The target is a Rieske domain-containing protein from Bacillaceae.

Target sequence: MPVQAVKINLGKVRDFTKGTGTKVDLLKLSIAVFRLSDGTFRAIHNRCPRGEELVNGVVLKEYLFCEYHDCEIHLSNGKVEAGNEVVETFLVEVDKGFVYLTLE

Starting nanobody, numbered sequentially rather than by an antibody scheme: EVQLLESGGGLVQPGGSLRLSCAASGFTIPDYDMSWVRQAPGKGPEWVSGIDLDTGATYYADSVKGRFTISRDNSKNTLYLQMNSLRAEDTAVYYCARILVRGGGLTIDYRGQGTLVTVSS

Here is the predicted structure of the unmutated complex.
Amino acid sequence: MPVQAVKINLGKVRDFTKGTGTKVDLLKLSIAVFRLSDGTFRAIHNRCPRGEELVNGVVLKEYLFCEYHDCEIHLSNGKVEAGNEVVETFLVEVDKGFVYLTLE
Amino acid sequence: EVQLLESGGGLVQPGGSLRLSCAASGFTIPDYDMSWVRQAPGKGPEWVSGIDLDTGATYYADSVKGRFTISRDNSKNTLYLQMNSLRAEDTAVYYCARILVRGGGLTIDYRGQGTLVTVSS
Repeated sequence: MPVQAVKINLGKVRDFTKGTGTKVDLLKLSIAVFRLSDGTFRAIHNRCPRGEELVNGVVLKEYLFCEYHDCEIHLSNGKVEAGNEVVETFLVEVDKGFVYLTLE
Repeated sequence: EVQLLESGGGLVQPGGSLRLSCAASGFTIPDYDMSWVRQAPGKGPEWVSGIDLDTGATYYADSVKGRFTISRDNSKNTLYLQMNSLRAEDTAVYYCARILVRGGGLTIDYRGQGTLVTVSS
């Protein structure tokens, strides 16, 4: 059978607070899922390059501000503002009131 | 020559139970993260449950929490999925999957041909 992209049901949209991050732990993967003020979703690996968790950072529009390292991360592409580092991003979709994360 | 062979599917009434098995060859189950993935007719594949190779910790999709239990029997090199309180929406082909962790992501490395579970009155 050919391999296809696999989705993970993260739960109901209404359980995700706008302007905040939600931690999703799955096997060895820790993912921070952010619901932006416009109601859209972004998902990134929940570790900055220095090993600190990102889920509790301050979200403004499409940017995450990491309290511990004074860094800015663009939530759509994972780029760290002041460097060459990129935090892994994941596709998040809403379907019939549920939030889905796609694995590749 | 990695192989995964699912079995134990069948027709069951709503509220019923089934136990799926996945016999592995070509590798040792406790050396890898393992998962069950299902695909309902006309839908894309959906991750159901996983077990962490290092800790044995188990993880479940929200839609199956409290009803399904993943486990492994290392002496038989076999992965299991105990499915209780089955619902019509659980109807799908169920695949056992070996997971490769790399960077910040998870990838299905190998999967079997699947076993069909039909939940119907």

All structures and binding outcomes described here were predicted, not measured.

## Round 1: positions 50, 54 and 104

Carrying p.Gly50Ile/p.Asp54Tyr/p.Gly104Val, the binder was predicted to attach less firmly than the starting design. Originally, Asp54 in CDR2 formed a salt bridge with target Lys28, while both glycines only grazed the target. The variant could not be placed reliably, so lost charge and added bulk remained equally possible causes. The starting design stayed the current lead.

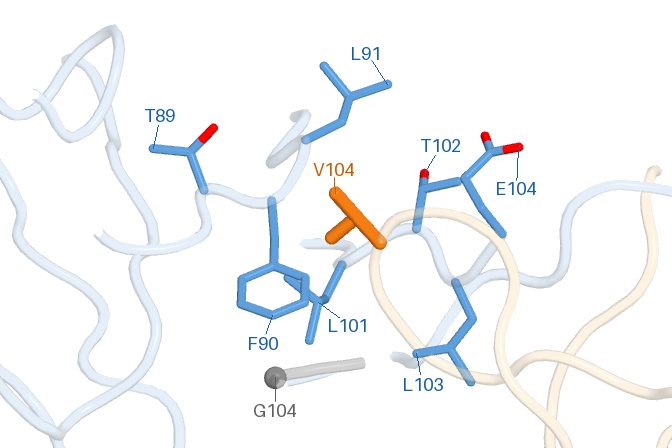
The p.Gly104Val change overlaid on the earlier pose near target Phe90 and Leu103, with the old residue gray, the new one orange and the target blue. Throughout, dashed lines are the polar contacts of just the one model drawn; the text counts only contacts that most of the models share.

## Round 2: position 105

The change p.Gly105Arg likely favored complex formation by a wide margin. Glycine at this CDR3 position had only brushed target Leu29 and Phe90, whereas arginine packed against target Glu88 and formed a salt bridge with it. The new charge pair apparently outweighed the packing lost between binder Leu106 and target Leu27, and between binder Ile108 and target Val6. This variant became the current lead.

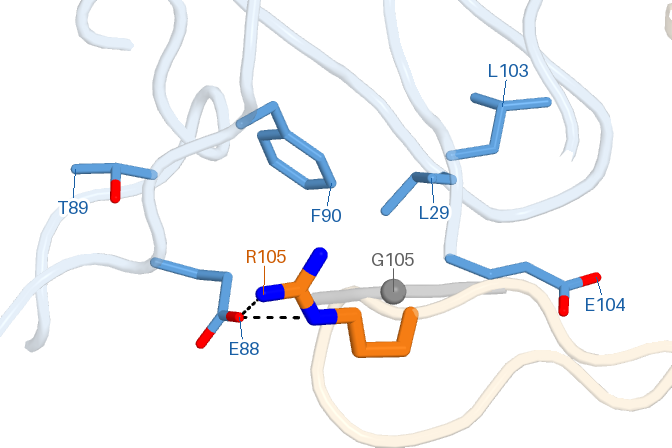
The p.Gly105Arg change beside target Leu29, Glu88 and Phe90.

## Round 3: position 59

Relative to the current lead, p.Tyr59Met was predicted to give a much looser binder. Tyr59 in CDR2 lay against target Asp25, Leu26 and Leu27 and hydrogen-bonded to the Leu27 backbone. Methionine kept the two leucine contacts but lost the others, suggesting that a flexible chain covered this stretch less well than a broad ring.

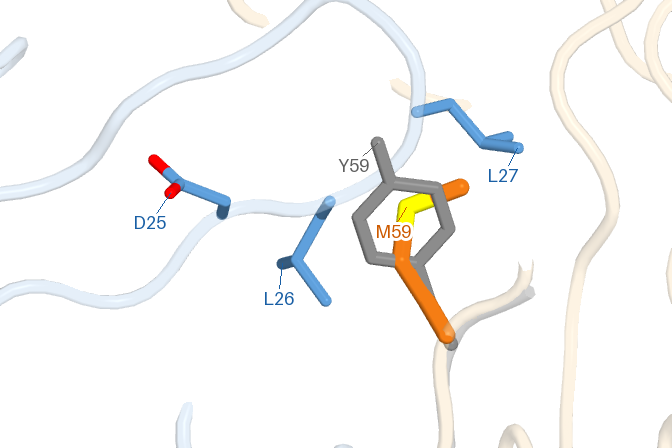
The p.Tyr59Met change against target Asp25, Leu26 and Leu27.

## Round 4: position 54

With p.Asp54Tyr alone, the binder was expected to attach less firmly than the current lead. The salt bridge to target Lys28 gave way to a marginal contact with the neutral tyrosine. This site therefore seemed to benefit more from a complementary charge than from extra surface.

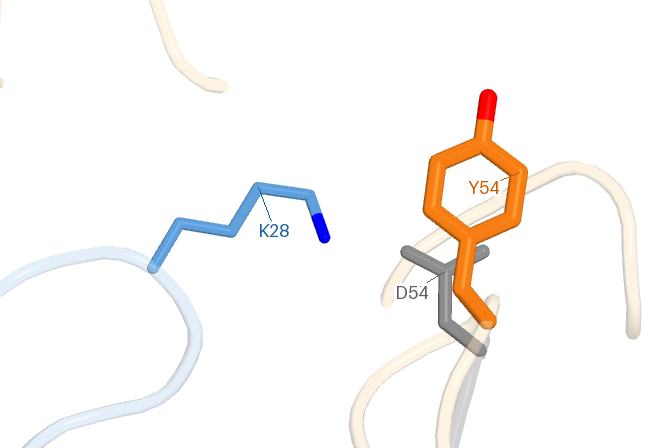
The p.Asp54Tyr change next to target Lys28.

## Round 5: positions 33, 101 and 105

The combination p.Asp33Gln/p.Val101Tyr/p.Arg105Leu likely disfavored complex formation strongly. In the current lead, Asp33 in CDR1 and Arg105 formed salt bridges with target Lys28 and Glu88, respectively, and Val101 in CDR3 rested on target Leu27 and Lys28. No dependable pose emerged. Removing two charge pairs was a plausible cause, although the larger ring could also have contributed.

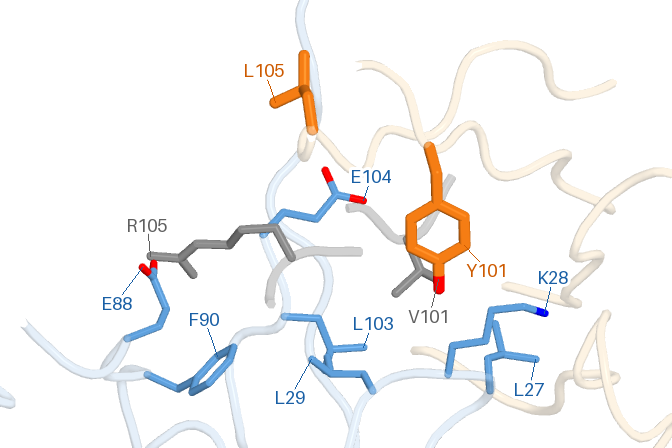
The p.Val101Tyr/p.Arg105Leu changes overlaid on the earlier pose near target Lys28 and Glu88.

## Round 6: position 108

The change p.Ile108Met made the design a looser predicted binder than the current lead. Isoleucine at this CDR3 position scarcely reached target Val6, while methionine packed against it. The contacts thus did not explain the decline, and a gained contact was no guarantee of a better design.

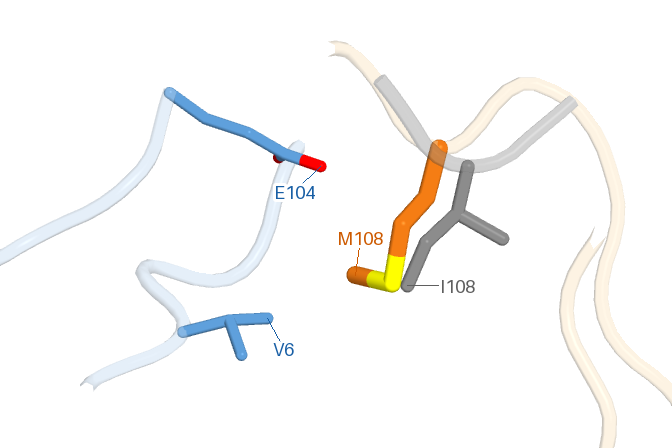
The p.Ile108Met change near target Val6 and Glu104.

## Round 7: positions 101, 105 and 106

Carrying p.Val101Trp/p.Arg105Asn/p.Leu106Ala, the binder was predicted to attach far less firmly. In the current lead, these CDR3 residues met target Leu27 and Lys28, Glu88, and Leu26, in that order. Asparagine could not supply a salt bridge and alanine offered little hydrophobic surface, but without a trustworthy pose neither effect could be separated from that of the bulky tryptophan.

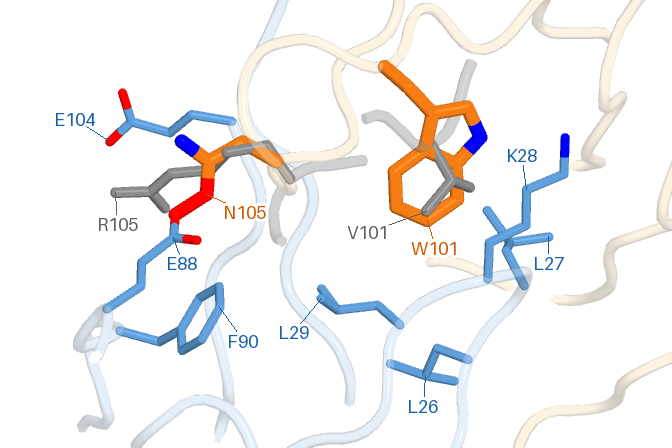
The p.Val101Trp/p.Arg105Asn changes with target Leu27, Lys28 and Glu88.

## Round 8: position 50

The change p.Gly50Leu likely worked heavily against complex formation. Gly50 in CDR2 of the current lead lay just within reach of target Leu27. Leucine packed against that residue, but the binder shifted. Despite some new contacts, binder Asp33 lost its salt bridge to target Lys28, and framework Pro45 lost its packing with target Val6 and its backbone hydrogen bond to Lys7. The original pose apparently had no room for this side chain.

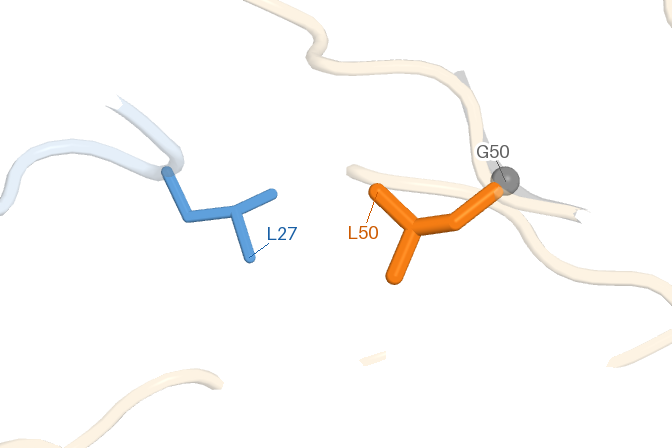
The p.Gly50Leu change at target Leu27, with the earlier binder overlaid on the new pose.

## Round 9: position 107

In the prediction, p.Thr107Met made the binder neither tighter nor looser than the current lead. Threonine in CDR3 had packed against target Val3, whereas methionine only skimmed target Glu104. The lost contact seemed dispensable, and the change was not kept.

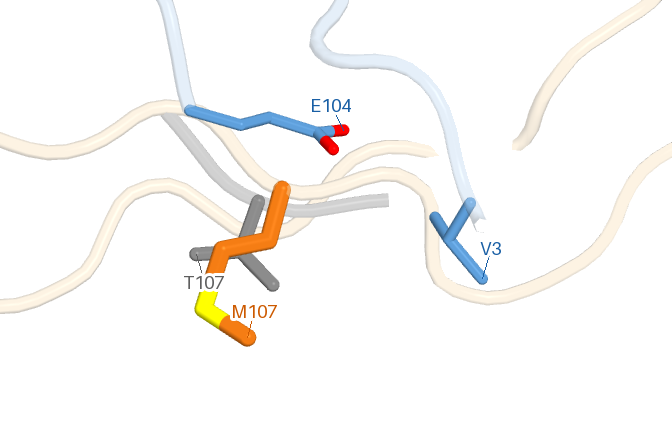
The p.Thr107Met change near target Val3 and Glu104.

## Round 10: positions 34, 59 and 104

With p.Met34Val/p.Tyr59Val/p.Gly104Leu, the binder was expected to attach much less firmly than the current lead. Position 34 in CDR1 lost its faint contact with target Leu27, and Val59 retained only target Leu26. Binder Leu104 gained packing against target Leu29, His45, Glu88 and Phe90, but framework Asp62 let go of target Asn9 and Gly11, and binder Leu106 of target Leu26. Given round 3, losing the ring at position 59 probably contributed.

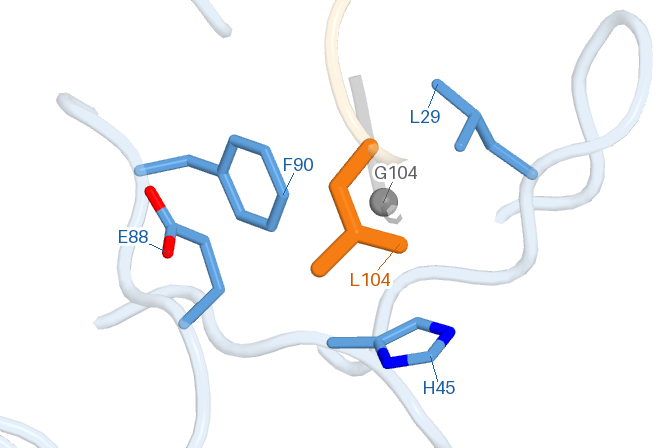
The p.Gly104Leu change among target Leu29, His45, Glu88 and Phe90.

## Round 11: positions 35, 52 and 108

Together, p.Ser35Phe/p.Asp52Met/p.Ile108Asn likely disfavored complex formation severely. In the current lead, Asp52 in CDR2 formed a salt bridge with target Lys28, while Ser35 and Ile108 lightly touched target Leu27 and Val6, respectively. The variant had no reliable placement, leaving unresolved whether lost charge, added bulk or new polarity mattered most.

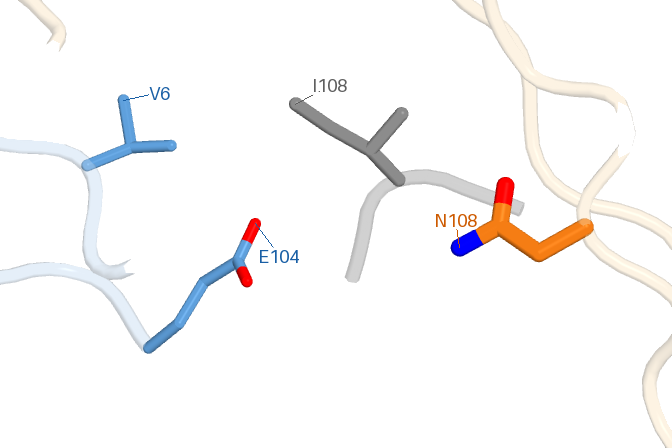
The p.Ile108Asn change overlaid on the earlier pose near target Val6 and Glu104.

## Round 12: position 53

Relative to the current lead, p.Leu53Ser was predicted to give a tighter binder. Leucine in CDR2 had hardly engaged target Lys28, but serine hydrogen-bonded to it, and binder Asp33 gained packing against the same lysine. A small hydroxyl group plausibly suited this charged site better than a hydrocarbon chain. The change was carried forward alongside Arg105.

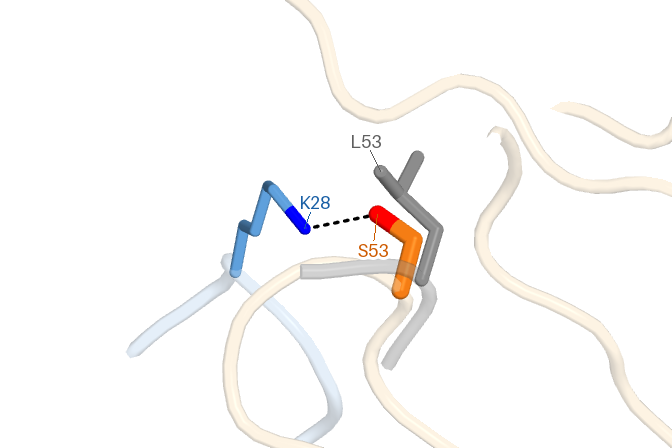
The p.Leu53Ser change beside target Lys28.

## Round 13: position 59

Carrying p.Tyr59Phe, the binder was predicted to attach about as firmly as the current lead. Both rings packed against target Asp25, Leu26 and Leu27, and the tyrosine hydrogen bond seen earlier was already absent from the lead. Set against the methionine and valine variants, this suggested that the ring mattered more than its hydroxyl. Tyrosine was retained.

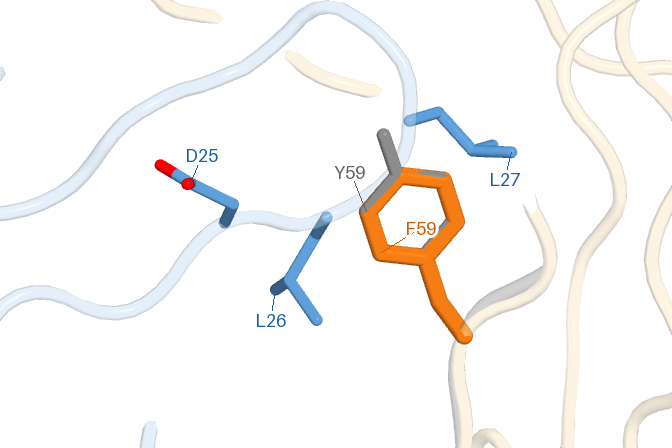
The p.Tyr59Phe change along target Asp25, Leu26 and Leu27.

## Round 14: positions 52, 104 and 105

The combination p.Asp52Tyr/p.Gly104Met/p.Arg105His likely made complex formation far less favorable than for the current lead. It removed an aspartate paired with target Lys28, enlarged a glycine, and replaced the arginine lying against target Glu88 with a shorter, mostly neutral histidine. Poorer charge complementarity was a reasonable inference, though the pose was too uncertain to confirm it.

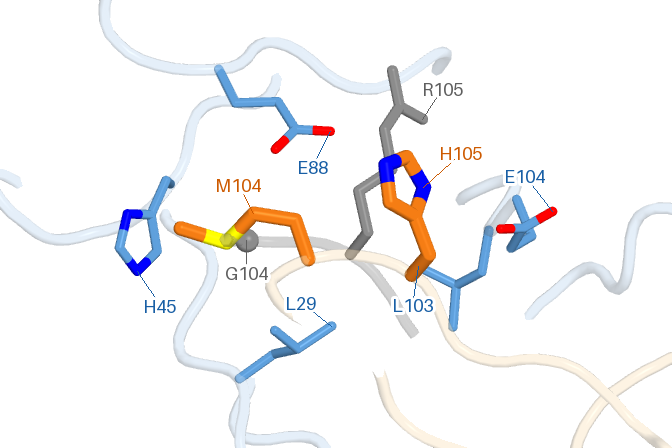
The p.Gly104Met/p.Arg105His changes near target Leu29, His45 and Glu88.

## Round 15: position 104

On its own, p.Gly104Met left the modelled binder neither tighter nor looser than the current lead. Methionine turned glancing contacts with target His45 and Glu88 into packing, and binder Leu106 gained target Leu29, without evident benefit. This tolerance pointed toward the other two changes as the source of the decline in round 14. Glycine stayed.

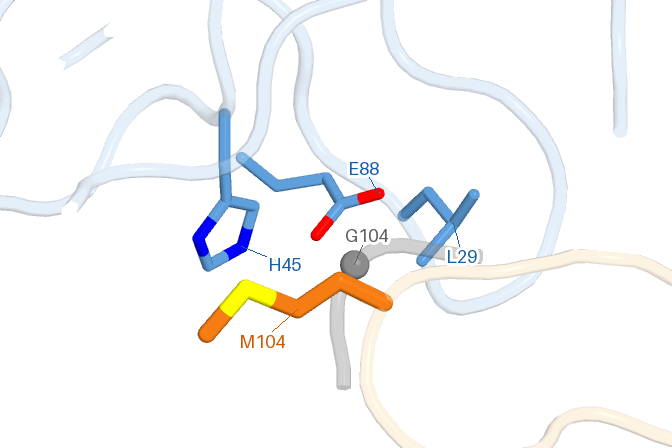
The p.Gly104Met change beside target Leu29, His45 and Glu88.

## Round 16: positions 33, 53 and 106

With p.Asp33Glu/p.Ser53Asp/p.Leu106Val, the binder was expected to attach far less firmly than the current lead. Glu33 kept its packing but lost the salt bridge to target Lys28, while Asp53 formed one in place of the serine hydrogen bond. Binder position 106 exchanged target Leu26 for Leu27 and Leu29, and framework contacts with target Gln4, Ile8 and Leu103 disappeared. No single change could be blamed, but extra negative charge near the lysine evidently did not compensate.

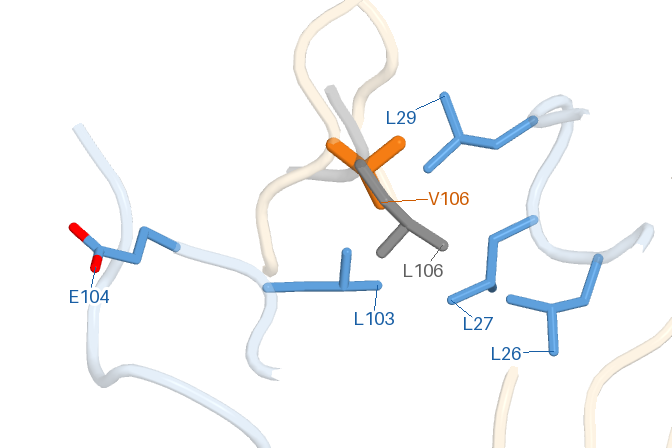
The p.Leu106Val change among target Leu26, Leu27, Leu29 and Leu103.

## Round 17: position 50

The change p.Gly50Val likely disfavored complex formation strongly relative to the current lead. Like leucine before it, valine packed against target Leu27 and displaced the binder. The framework made new contacts with target Gln4 and Val6, but binder Asp33 lost both its packing and its salt bridge with target Lys28. Even this smaller side chain appeared too large.

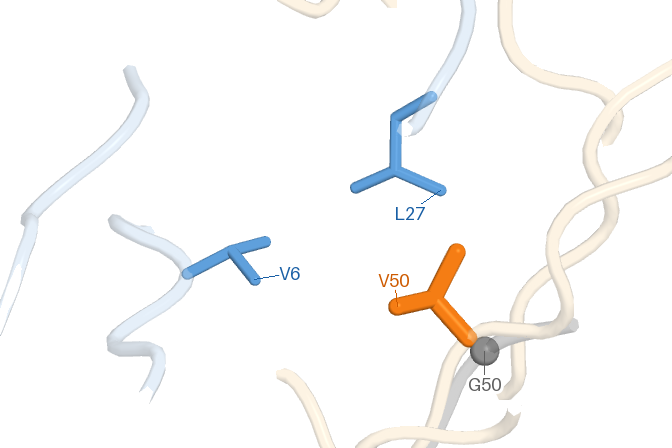
The p.Gly50Val change with target Val6 and Leu27, the earlier binder overlaid on the new pose.

## Round 18: positions 29, 99 and 108

Relative to the current lead, p.Ile29Phe/p.Ile99Val/p.Ile108Phe was predicted to give a tighter binder. Binder position 29 in CDR1 had no stable target contact before or after, and position 99 in CDR3 stayed against target Leu27. Where Ile108 had only grazed target Val6, Phe108 packed against target Val3, Val6 and Leu103 and made a backbone hydrogen bond with Val3.

Elsewhere, binder Pro45 moved from target Gln4 to Val3, and binder Trp47 lost target Leu103. The fit of the Phe108 ring to this hydrophobic patch was the most apparent explanation, although it was never tested alone. All three changes were carried forward.

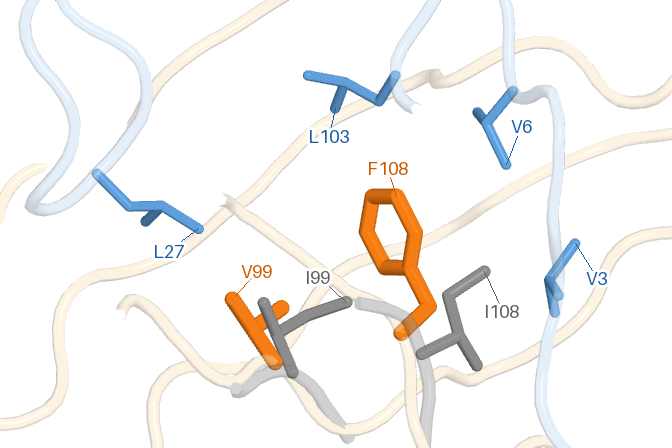
The p.Ile99Val/p.Ile108Phe changes with target Val3, Val6, Leu27 and Leu103.

## Round 19: position 101

Carrying p.Val101Glu, the binder was predicted to attach with about the same firmness as the current lead. Valine had packed against target Lys28 and Leu29. Glutamate kept the lysine contact and hydrogen-bonded to its backbone, but formed no salt bridge. That gain may have been offset by losing the Leu29 contact and the packing of binder Asp33 against target Lys28. The change was not adopted.

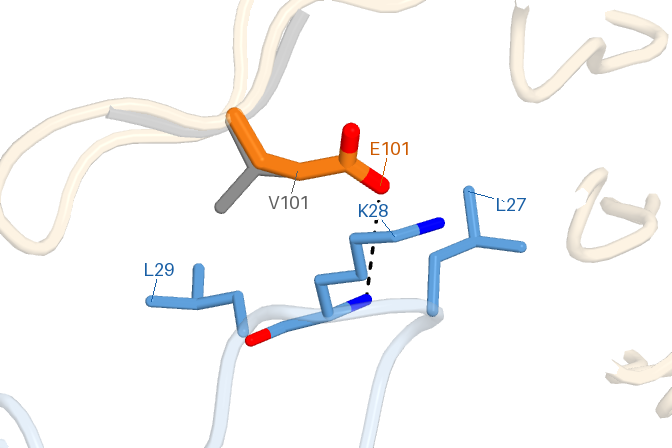
The p.Val101Glu change near target Leu27, Lys28 and Leu29.

## The final design and the target's preferences

The best design came from round 18 and carried p.Ile29Phe/p.Leu53Ser/p.Ile99Val/p.Gly105Arg/p.Ile108Phe. Its interface was modelled with confidence, and it was predicted to bind far better than the starting nanobody.

Final sequence: EVQLLESGGGLVQPGGSLRLSCAASGFTFPDYDMSWVRQAPGKGPEWVSGIDSDTGATYYADSVKGRFTISRDNSKNTLYLQMNSLRAEDTAVYYCARVLVRGGRLTFDYRGQGTLVTVSS

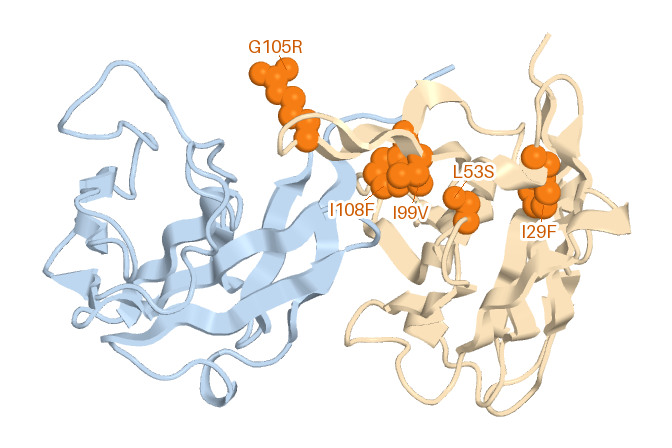
The final complex, with the target pale blue, the binder pale orange and side chains differing from the start as orange spheres.

The predictions favored a binder that surrounded target Lys28 with aspartates at positions 33, 52 and 54 and a small hydrogen-bonding residue at 53, while offering Arg105 to target Glu88. Along target Asp25 to Leu29, they favored an aromatic ring at binder position 59, accompanied by aliphatic residues at 99 and 106. Phenylalanine at 108 appeared to suit the patch of target Val3, Val6 and Leu103. The framework also carried part of the interface, with Val37, Pro45 and Trp47 supplying hydrophobic packing, and backbone hydrogen bonds joining Pro45 and Trp47 to target Lys7, Asp62 to target Asn9, and Arg111 to target Met1.

Methionine at binder position 104 or 107 and glutamate at 101 were tolerated without gain. The predictions argued against replacing Gly50 with a bulky residue, removing the ring at 59, or giving up the charged partners of target Lys28 and Glu88.